Researcher: The target is the nucleoside diphosphate kinase regulator from Hypericibacter.

Target sequence: MGPIESPKPLPRIRIEKRDYEQLDLLVGSAAKHQNGEVLDYLVGELIRAEIVEDGGLPVSVVGMGSRVRFRDEGSGAVRIVTLVFPAEKSRHPDGVSILTPVGAALIGLSEGQSIAYRGADARTRRITVTRVWPRG

Starting minibinder: MSRRERRERRERLLRIIEIAAPTMIKRMPQEVKEMREANGNGTLTPEQIEYLAEMARKYAEYLIPKLERLLQ

Predicted complex (target, then binder):
């Protein structure tokens, strides 16, 4: 086993109170039909998040409905998505559901922050948020 | 609220708790291991200890209100 590299700390994330309340309800509803790694991950993020009052989330922080540009640090690929609840996905051609690995990883990140997450293919990926647009 | 709706709300809270309670058991030991390895042998710095205390508090702050609602 080689030397242990210093791990990057998980970024502190912020979630607006109304999003937090809706996501908490979503977890409970989604768990009725399935248990899964994404729900486990999302709950961990909800627990560690700083909850900010409604209207207090900076525009540079990813919230539900935000349009987000991010870079996959392994491949260099850049994506622009809109972070949505599952029921809204059909209304957004570029929508990514919060109940996907990348969706759950994005919530609460600020521009410039990076996070590692486990993709659907079980590979660890690292992404960096490079820009956030306010929701519509 | 009907008796059916109250039961469904309680079941939803229980499902959330079932997901949340093991999350600390999964995450915190790995975080401690990584912190010790980053220090080269296994002691934690005061800042690392404060972080772990903050996370333990956040887990409690998430779970306690849900448990209290189940008593209602």
């Amino acid at each position: 086993m080689g030397p242990i590299e210093s791990p990057k700390p998980l970024p502190r994330i912020r979630i607006e109170k109304r999003d937090y309340e809706q996501l908490d309800l979503l977890v409970g509803s989604a768990a009725k039909h399935q248990n899964g790694e994404v729900l486990d991950y999302l709950v961990g993020e909800l627990i560690r998040a700083e909850i900010v009052e409604d209207g207090g989330l900076p525009v540079s922080v990813v919230g539900m409905g935000s349009r987000v540009r991010f870079r996959d640090e392994g491949s260099g690929a850049v994506r622009i998505v809109t972070l949505v609840f599952p029921a809204e996905k059909s209304r957004h051609p570029d929508g990514v559901s919060i109940l996907t690995p990348v969706g759950a990883a994005l919530i609460g990140l600020s521009e410039g922050q990076s996070i590692a997450y486990r993709g659907a293919d079980a590979r660890t990926r690292r992404i960096t948020v490079t820009r956030v647009w306010p929701r519509g | 609220m009907s008796r059916r709706e109250r039961r469904e709300r309680r079941e939803r809270l229980l499902r959330i708790i079932e997901i949340a309670a093991p999350t600390m058991i999964k995450r915190m030991p790995q975080e401690v291991k990584e912190m010790r390895e980053a220090n080269g042998n296994g002691t934690l710095t005061p800042e690392q200890i404060e972080y772990l205390a903050e996370m333990a508090r956040k887990y409690a702050e998430y779970l306690i209100p849900k448990l209290e609602r189940l008593l209602q």

All structures and binding changes here are computed, not measured, and reflect how a prediction rates each variant's interface.

Is it correct to say that the K66F mutant outperforms the starting design in binding the target?

Modeller: Incorrect; it is predicted to underperform by a wide margin. Lys66, on the binder's second helix, forms a salt bridge with the target's Asp24. With phenylalanine there, no reliable bound arrangement emerges. An aromatic ring cannot supply the positive charge, which suggests that this pairing helps position the binder.

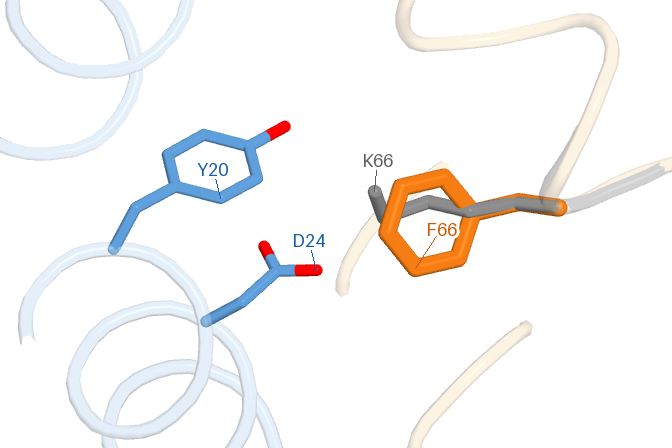
K66F laid onto the starting design's pose near the target's Tyr20 and Asp24, with the old side chain gray, the new one orange and target residues blue. In every panel, a dashed line is a polar contact in that particular model; a bond that most other predictions lack is treated as absent in the text.

Researcher: Summarise the binding consequence of I16K.

Modeller: Predicted binding is essentially unaltered. Ile16, on the first helix, rests against the target's Asp24, Val27 and Gly28. Lysine gives up Val27, keeps the others and forms a salt bridge with Asp24. Meanwhile the binder's Arg12 leaves the target's Leu25, and its Tyr62 leaves the target's Tyr20. The new charge pair may simply offset the lost packing.

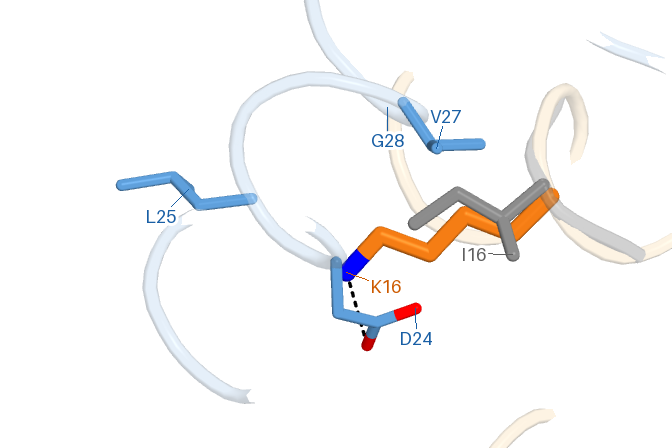
I16K with the target's Asp24, Leu25, Val27 and Gly28.

Researcher: Does the I16W mutant hold on to the target more tightly?

Modeller: Seemingly not; its modelled grip loosens greatly. Tryptophan keeps isoleucine's partners, reaches the target's Leu25 and hydrogen-bonds to the Asp24 backbone. However, the binder's Arg12 loses Leu25, and its Arg15 loses the target's Ala31 and Lys32. The rigid ring is probably too bulky here and pushes its neighbours off the target helix.

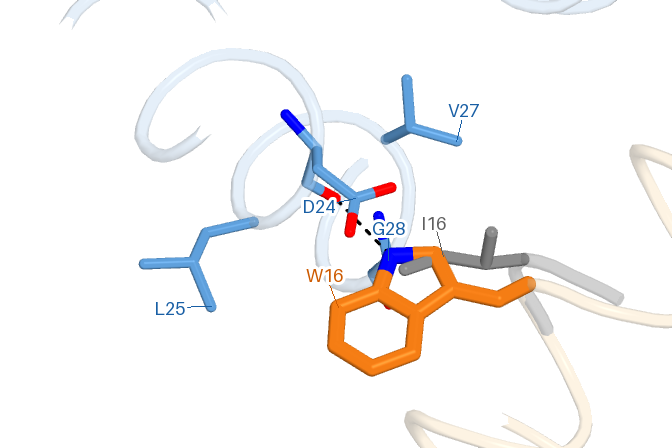
I16W with the target's Asp24, Leu25, Val27 and Gly28.

Researcher: Would P22R be considered an affinity-maturing change?

Modeller: Yes, it is predicted to mature affinity. Pro22, in the first helix, has no lasting contact with the target. Arginine forms a salt bridge with the target's Asp40, and the binder's Thr23 gains a hydrogen bond to that residue's backbone. Removing a proline may also let the helix form more regularly. This mutant becomes the working design.

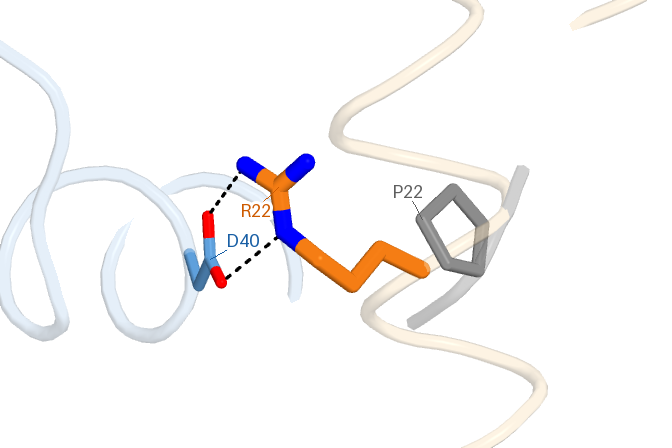
P22R with the target's Asp40.

Researcher: What outcome is expected from E37R for complex formation?

Modeller: It is predicted to leave complex formation unaffected. Neither glutamate nor arginine at this first-helix position engages the target consistently, so the reversed charge apparently has nothing to act on.

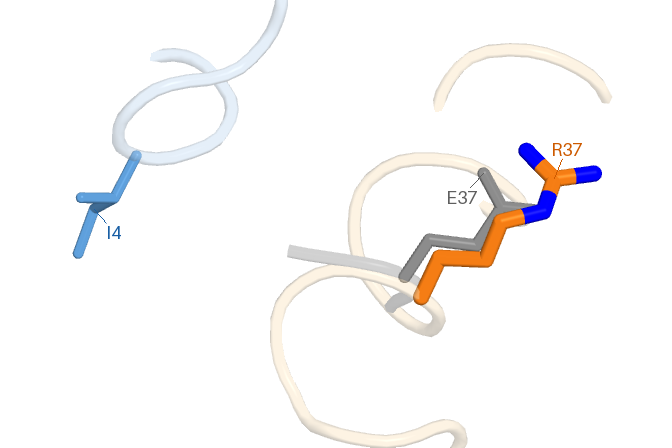
E37R with the target's Ile4.

Researcher: Does A38S weaken or strengthen the association?

Modeller: It does neither in the prediction. Ala38, further along the first helix, only grazes the target's Pro7, and serine does the same, with no hydrogen bond from its hydroxyl. The binder's Tyr62 slips off the target's Val43 at no evident cost.

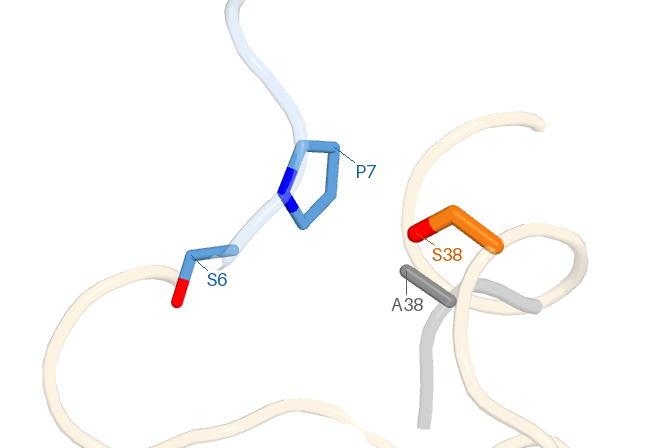
A38S with the target's Ser6 and Pro7.

Researcher: Is it correct that E34A outperforms the working design?

Modeller: Incorrect; predicted performance is on par. The binder's Glu34, also on the first helix, lies against the target's Pro7, and the shorter alanine loses that contact. This touch near the target's N-terminus seems to contribute little.

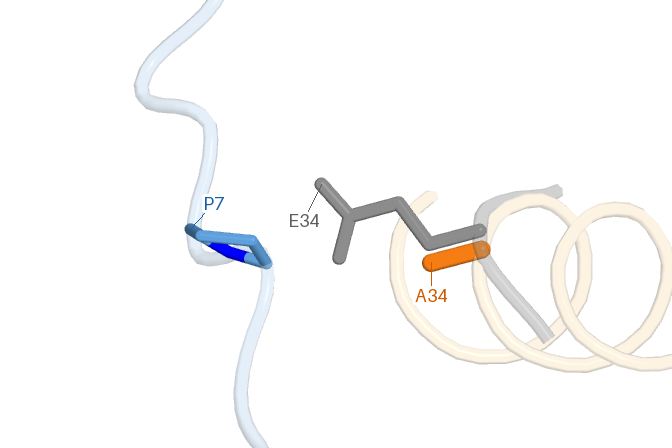
E34A with the target's Pro7.

Researcher: What is the binding consequence of E37D?

Modeller: Binding is computed to be unaltered. Aspartate keeps the negative charge on a shorter side chain and, like glutamate, finds no stable partner on the target. Together with the arginine result, this suggests that binder position 37 lies outside the effective interface.

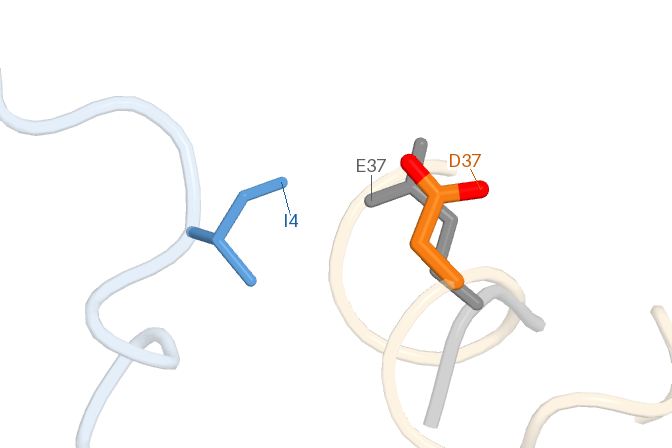
E37D with the target's Ile4.

Researcher: Does T23A give a tighter hold on the target?

Modeller: Seemingly not; the predicted grip stays similar. The binder's Thr23 hydrogen-bonds to the backbone of the target's Asp40, whereas alanine merely brushes Asp40 and Gly44. The binder's Arg22 now also leans against Asp40, which may compensate. The hydrogen bond looks dispensable, so it is unlikely to be the main reason for the gain from P22R.

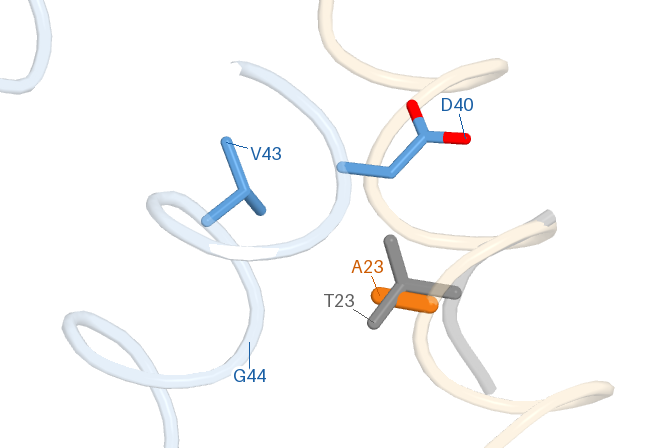
T23A with the target's Asp40, Val43 and Gly44.

Researcher: Would R15V count as affinity-maturing?

Modeller: No, predicted affinity stays flat. Arg15, on the first helix, hydrogen-bonds to the backbone of the target's Gly28 and lies across Ala31 and Lys32. Valine retains only Ala31. The contacts alone do not explain why that loss is tolerated.

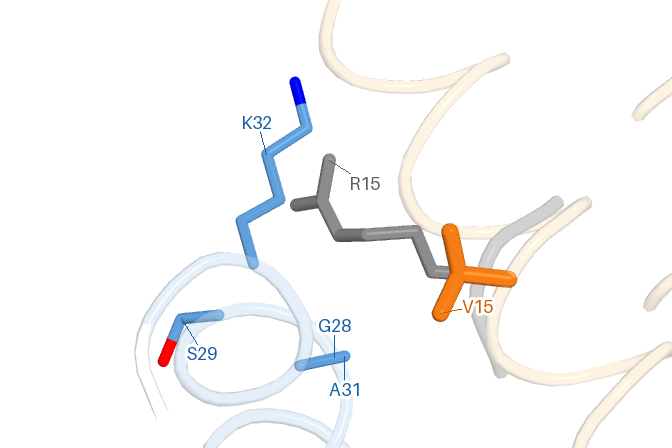
R15V with the target's Gly28, Ser29, Ala31 and Lys32.

Researcher: How should Y62I affect complex formation?

Modeller: Complex formation is predicted to be strongly disfavoured. Tyr62, on the second helix, sits against the target's Tyr20, Asp24, Val43 and Ile47, and hydrogen-bonds to Asp24. With isoleucine, the model cannot place the binder with any certainty. Tyrosine probably suits this mixed patch because its ring covers hydrophobic side chains while its hydroxyl reaches the acid.

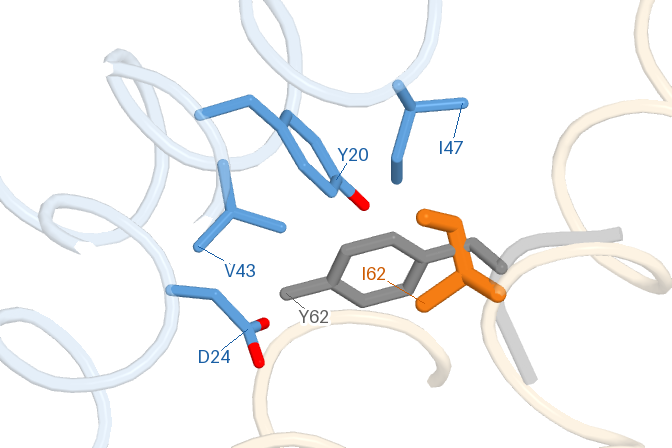
Y62I with the target's Tyr20, Asp24, Val43 and Ile47.

Researcher: Does E31Y weaken or strengthen the association?

Modeller: It is predicted to strengthen it. The binder's Glu31, on the first helix, has no persistent partner, but tyrosine settles against the target's Pro9. Aromatic rings often stack well on proline, which may explain the gain, even though the binder's Tyr62 loses touch with the target's Val43. E31Y joins P22R in the working design.

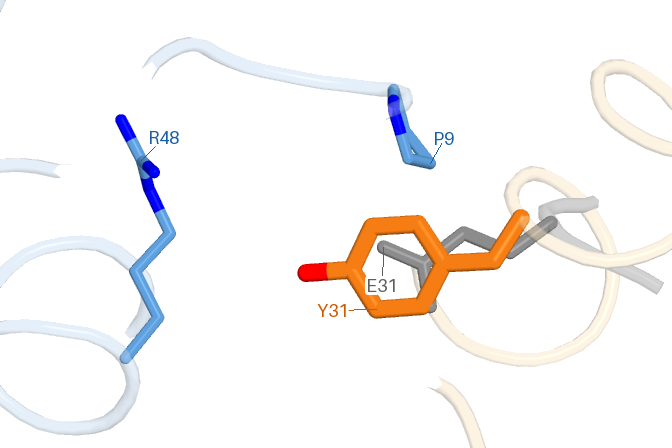
E31Y with the target's Pro9 and Arg48.

Researcher: Is it correct to say that I16L outperforms the working design?

Modeller: Correct; it is predicted to outperform it. In the current working design, Ile16 touches only the target's Gly28, while leucine also reaches Asp24 and Val27. The binder's Arg12 regains the target's Leu25, and its Tyr62 regains Val43. Leucine branches further from the backbone and favours helices, so it plausibly fills this spot without the crowding suspected for tryptophan. The replacement is carried forward.

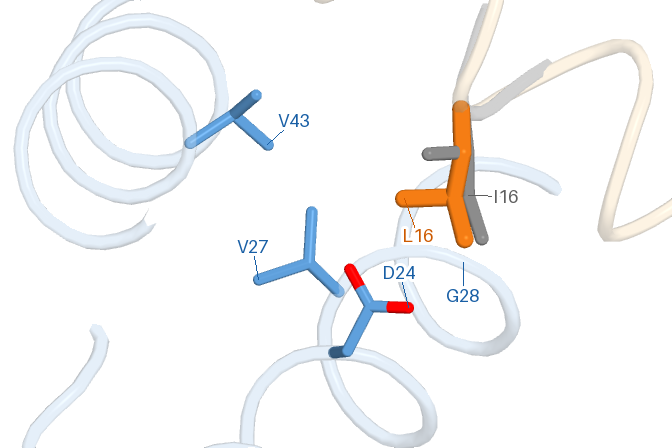
I16L with the target's Asp24, Val27, Gly28 and Val43.

Researcher: Summarise what K58R does to binding.

Modeller: Predicted binding is unaltered. Lys58, on the second helix, lies along the target's Ile47 and Arg48 and hydrogen-bonds to the Ala49 backbone. Arginine preserves all this and adds a hydrogen bond to the Arg48 backbone, without clear benefit. Either long, basic side chain seems able to serve the end of this target helix.

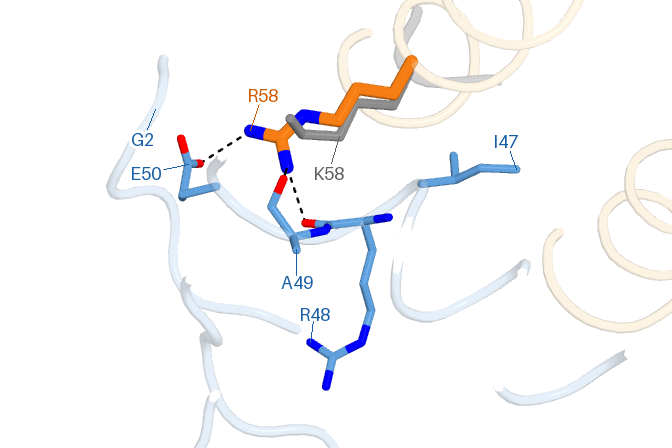
K58R with the target's Gly2, Ile47, Arg48, Ala49 and Glu50.

Researcher: Does the I19S mutant hold the target more tightly?

Modeller: Seemingly not; its modelled grip stays similar. Ile19, on the first helix, presses against the target's Asp40 and Val43. Serine still touches Val43 and hydrogen-bonds to Asp40. Elsewhere, the binder's Arg12 picks up the target's Ser29 and its Tyr31 picks up Pro9, a contact that comes and goes. Its Arg15 and Leu16 lose the target's Lys32 and Asp24, respectively. These exchanges appear to balance.

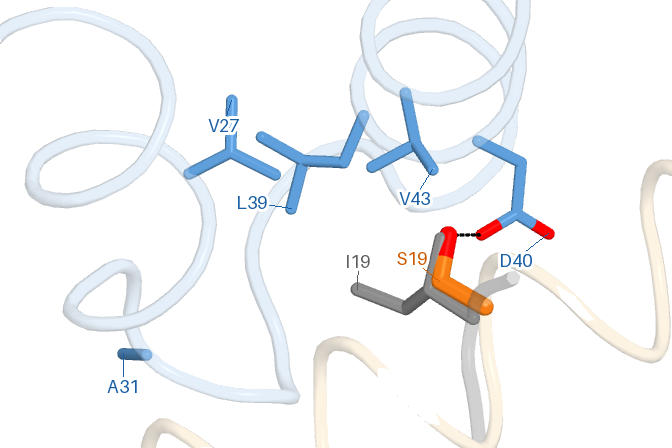
I19S with the target's Val27, Ala31, Leu39, Asp40 and Val43.

Researcher: Would Y62I be affinity-maturing in the present working design?

Modeller: No, it sharply erodes predicted affinity. Tyrosine hydrogen-bonds to the target's Asp24 and contacts Asp24, Val43 and Ile47; isoleucine keeps only Ile47. The binder's Leu16 also loses Asp24, its Ile19 loses the target's Asp40, and its Thr23 loses the hydrogen bond to the Asp40 backbone. Tyr62 therefore seems to help seat the first helix as well as its own.

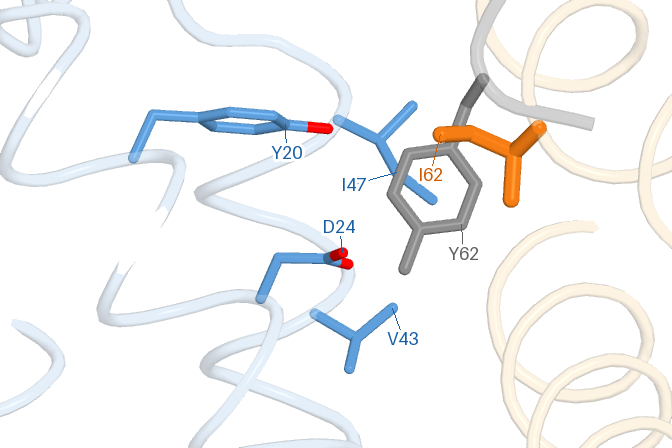
Y62I with the target's Tyr20, Asp24, Val43 and Ile47.

Researcher: Which design comes out best overall?

Modeller: The one combining P22R, E31Y and I16L. Its predicted binding is far better than the starting design's, and its interface is modelled with confidence.

Final sequence: MSRRERRERRERLLRLIEIAARTMIKRMPQYVKEMREANGNGTLTPEQIEYLAEMARKYAEYLIPKLERLLQ

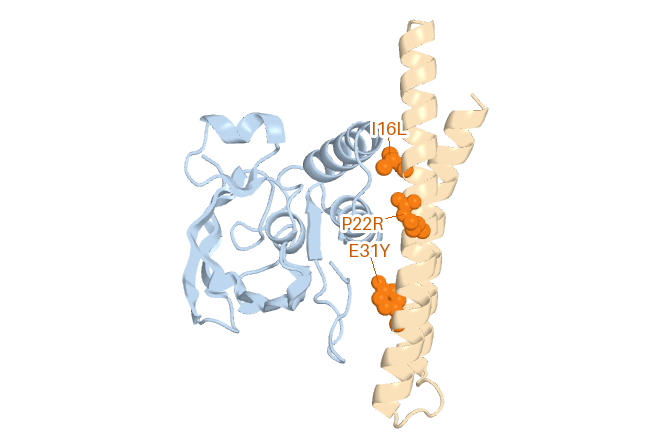
The whole final complex, with the target pale blue, the binder pale orange and the side chains that differ from the start as orange spheres.

Researcher: What does this target want from a binder?

Modeller: The predictions favour a binder that covers the helical surfaces around the target's Asp24 and Asp40. Near Asp24, they favour tyrosine at binder position 62, also covering the target's Val43 and Ile47, and lysine at 66 for the salt bridge. Leucine suits position 16, against the target's Val27 and Gly28. Arginine at 22 pairs with Asp40, and either lysine or arginine at 58 reaches the target's backbone at Ala49. Tyrosine is favoured at 31, though its contact with the target's Pro9 is not steady in the final design.

The binder's Arg12, Arg27, Met55 and Tyr59 also contact the target, but no mutant tests them. Binder positions 15, 19, 23, 34, 37 and 38 tolerate the replacements tried, and an added hydrogen bond does not by itself promise a gain. The predictions argue most strongly against bulky tryptophan at 16, trading the ring and hydroxyl at 62 for isoleucine, and replacing the charge at 66 with phenylalanine.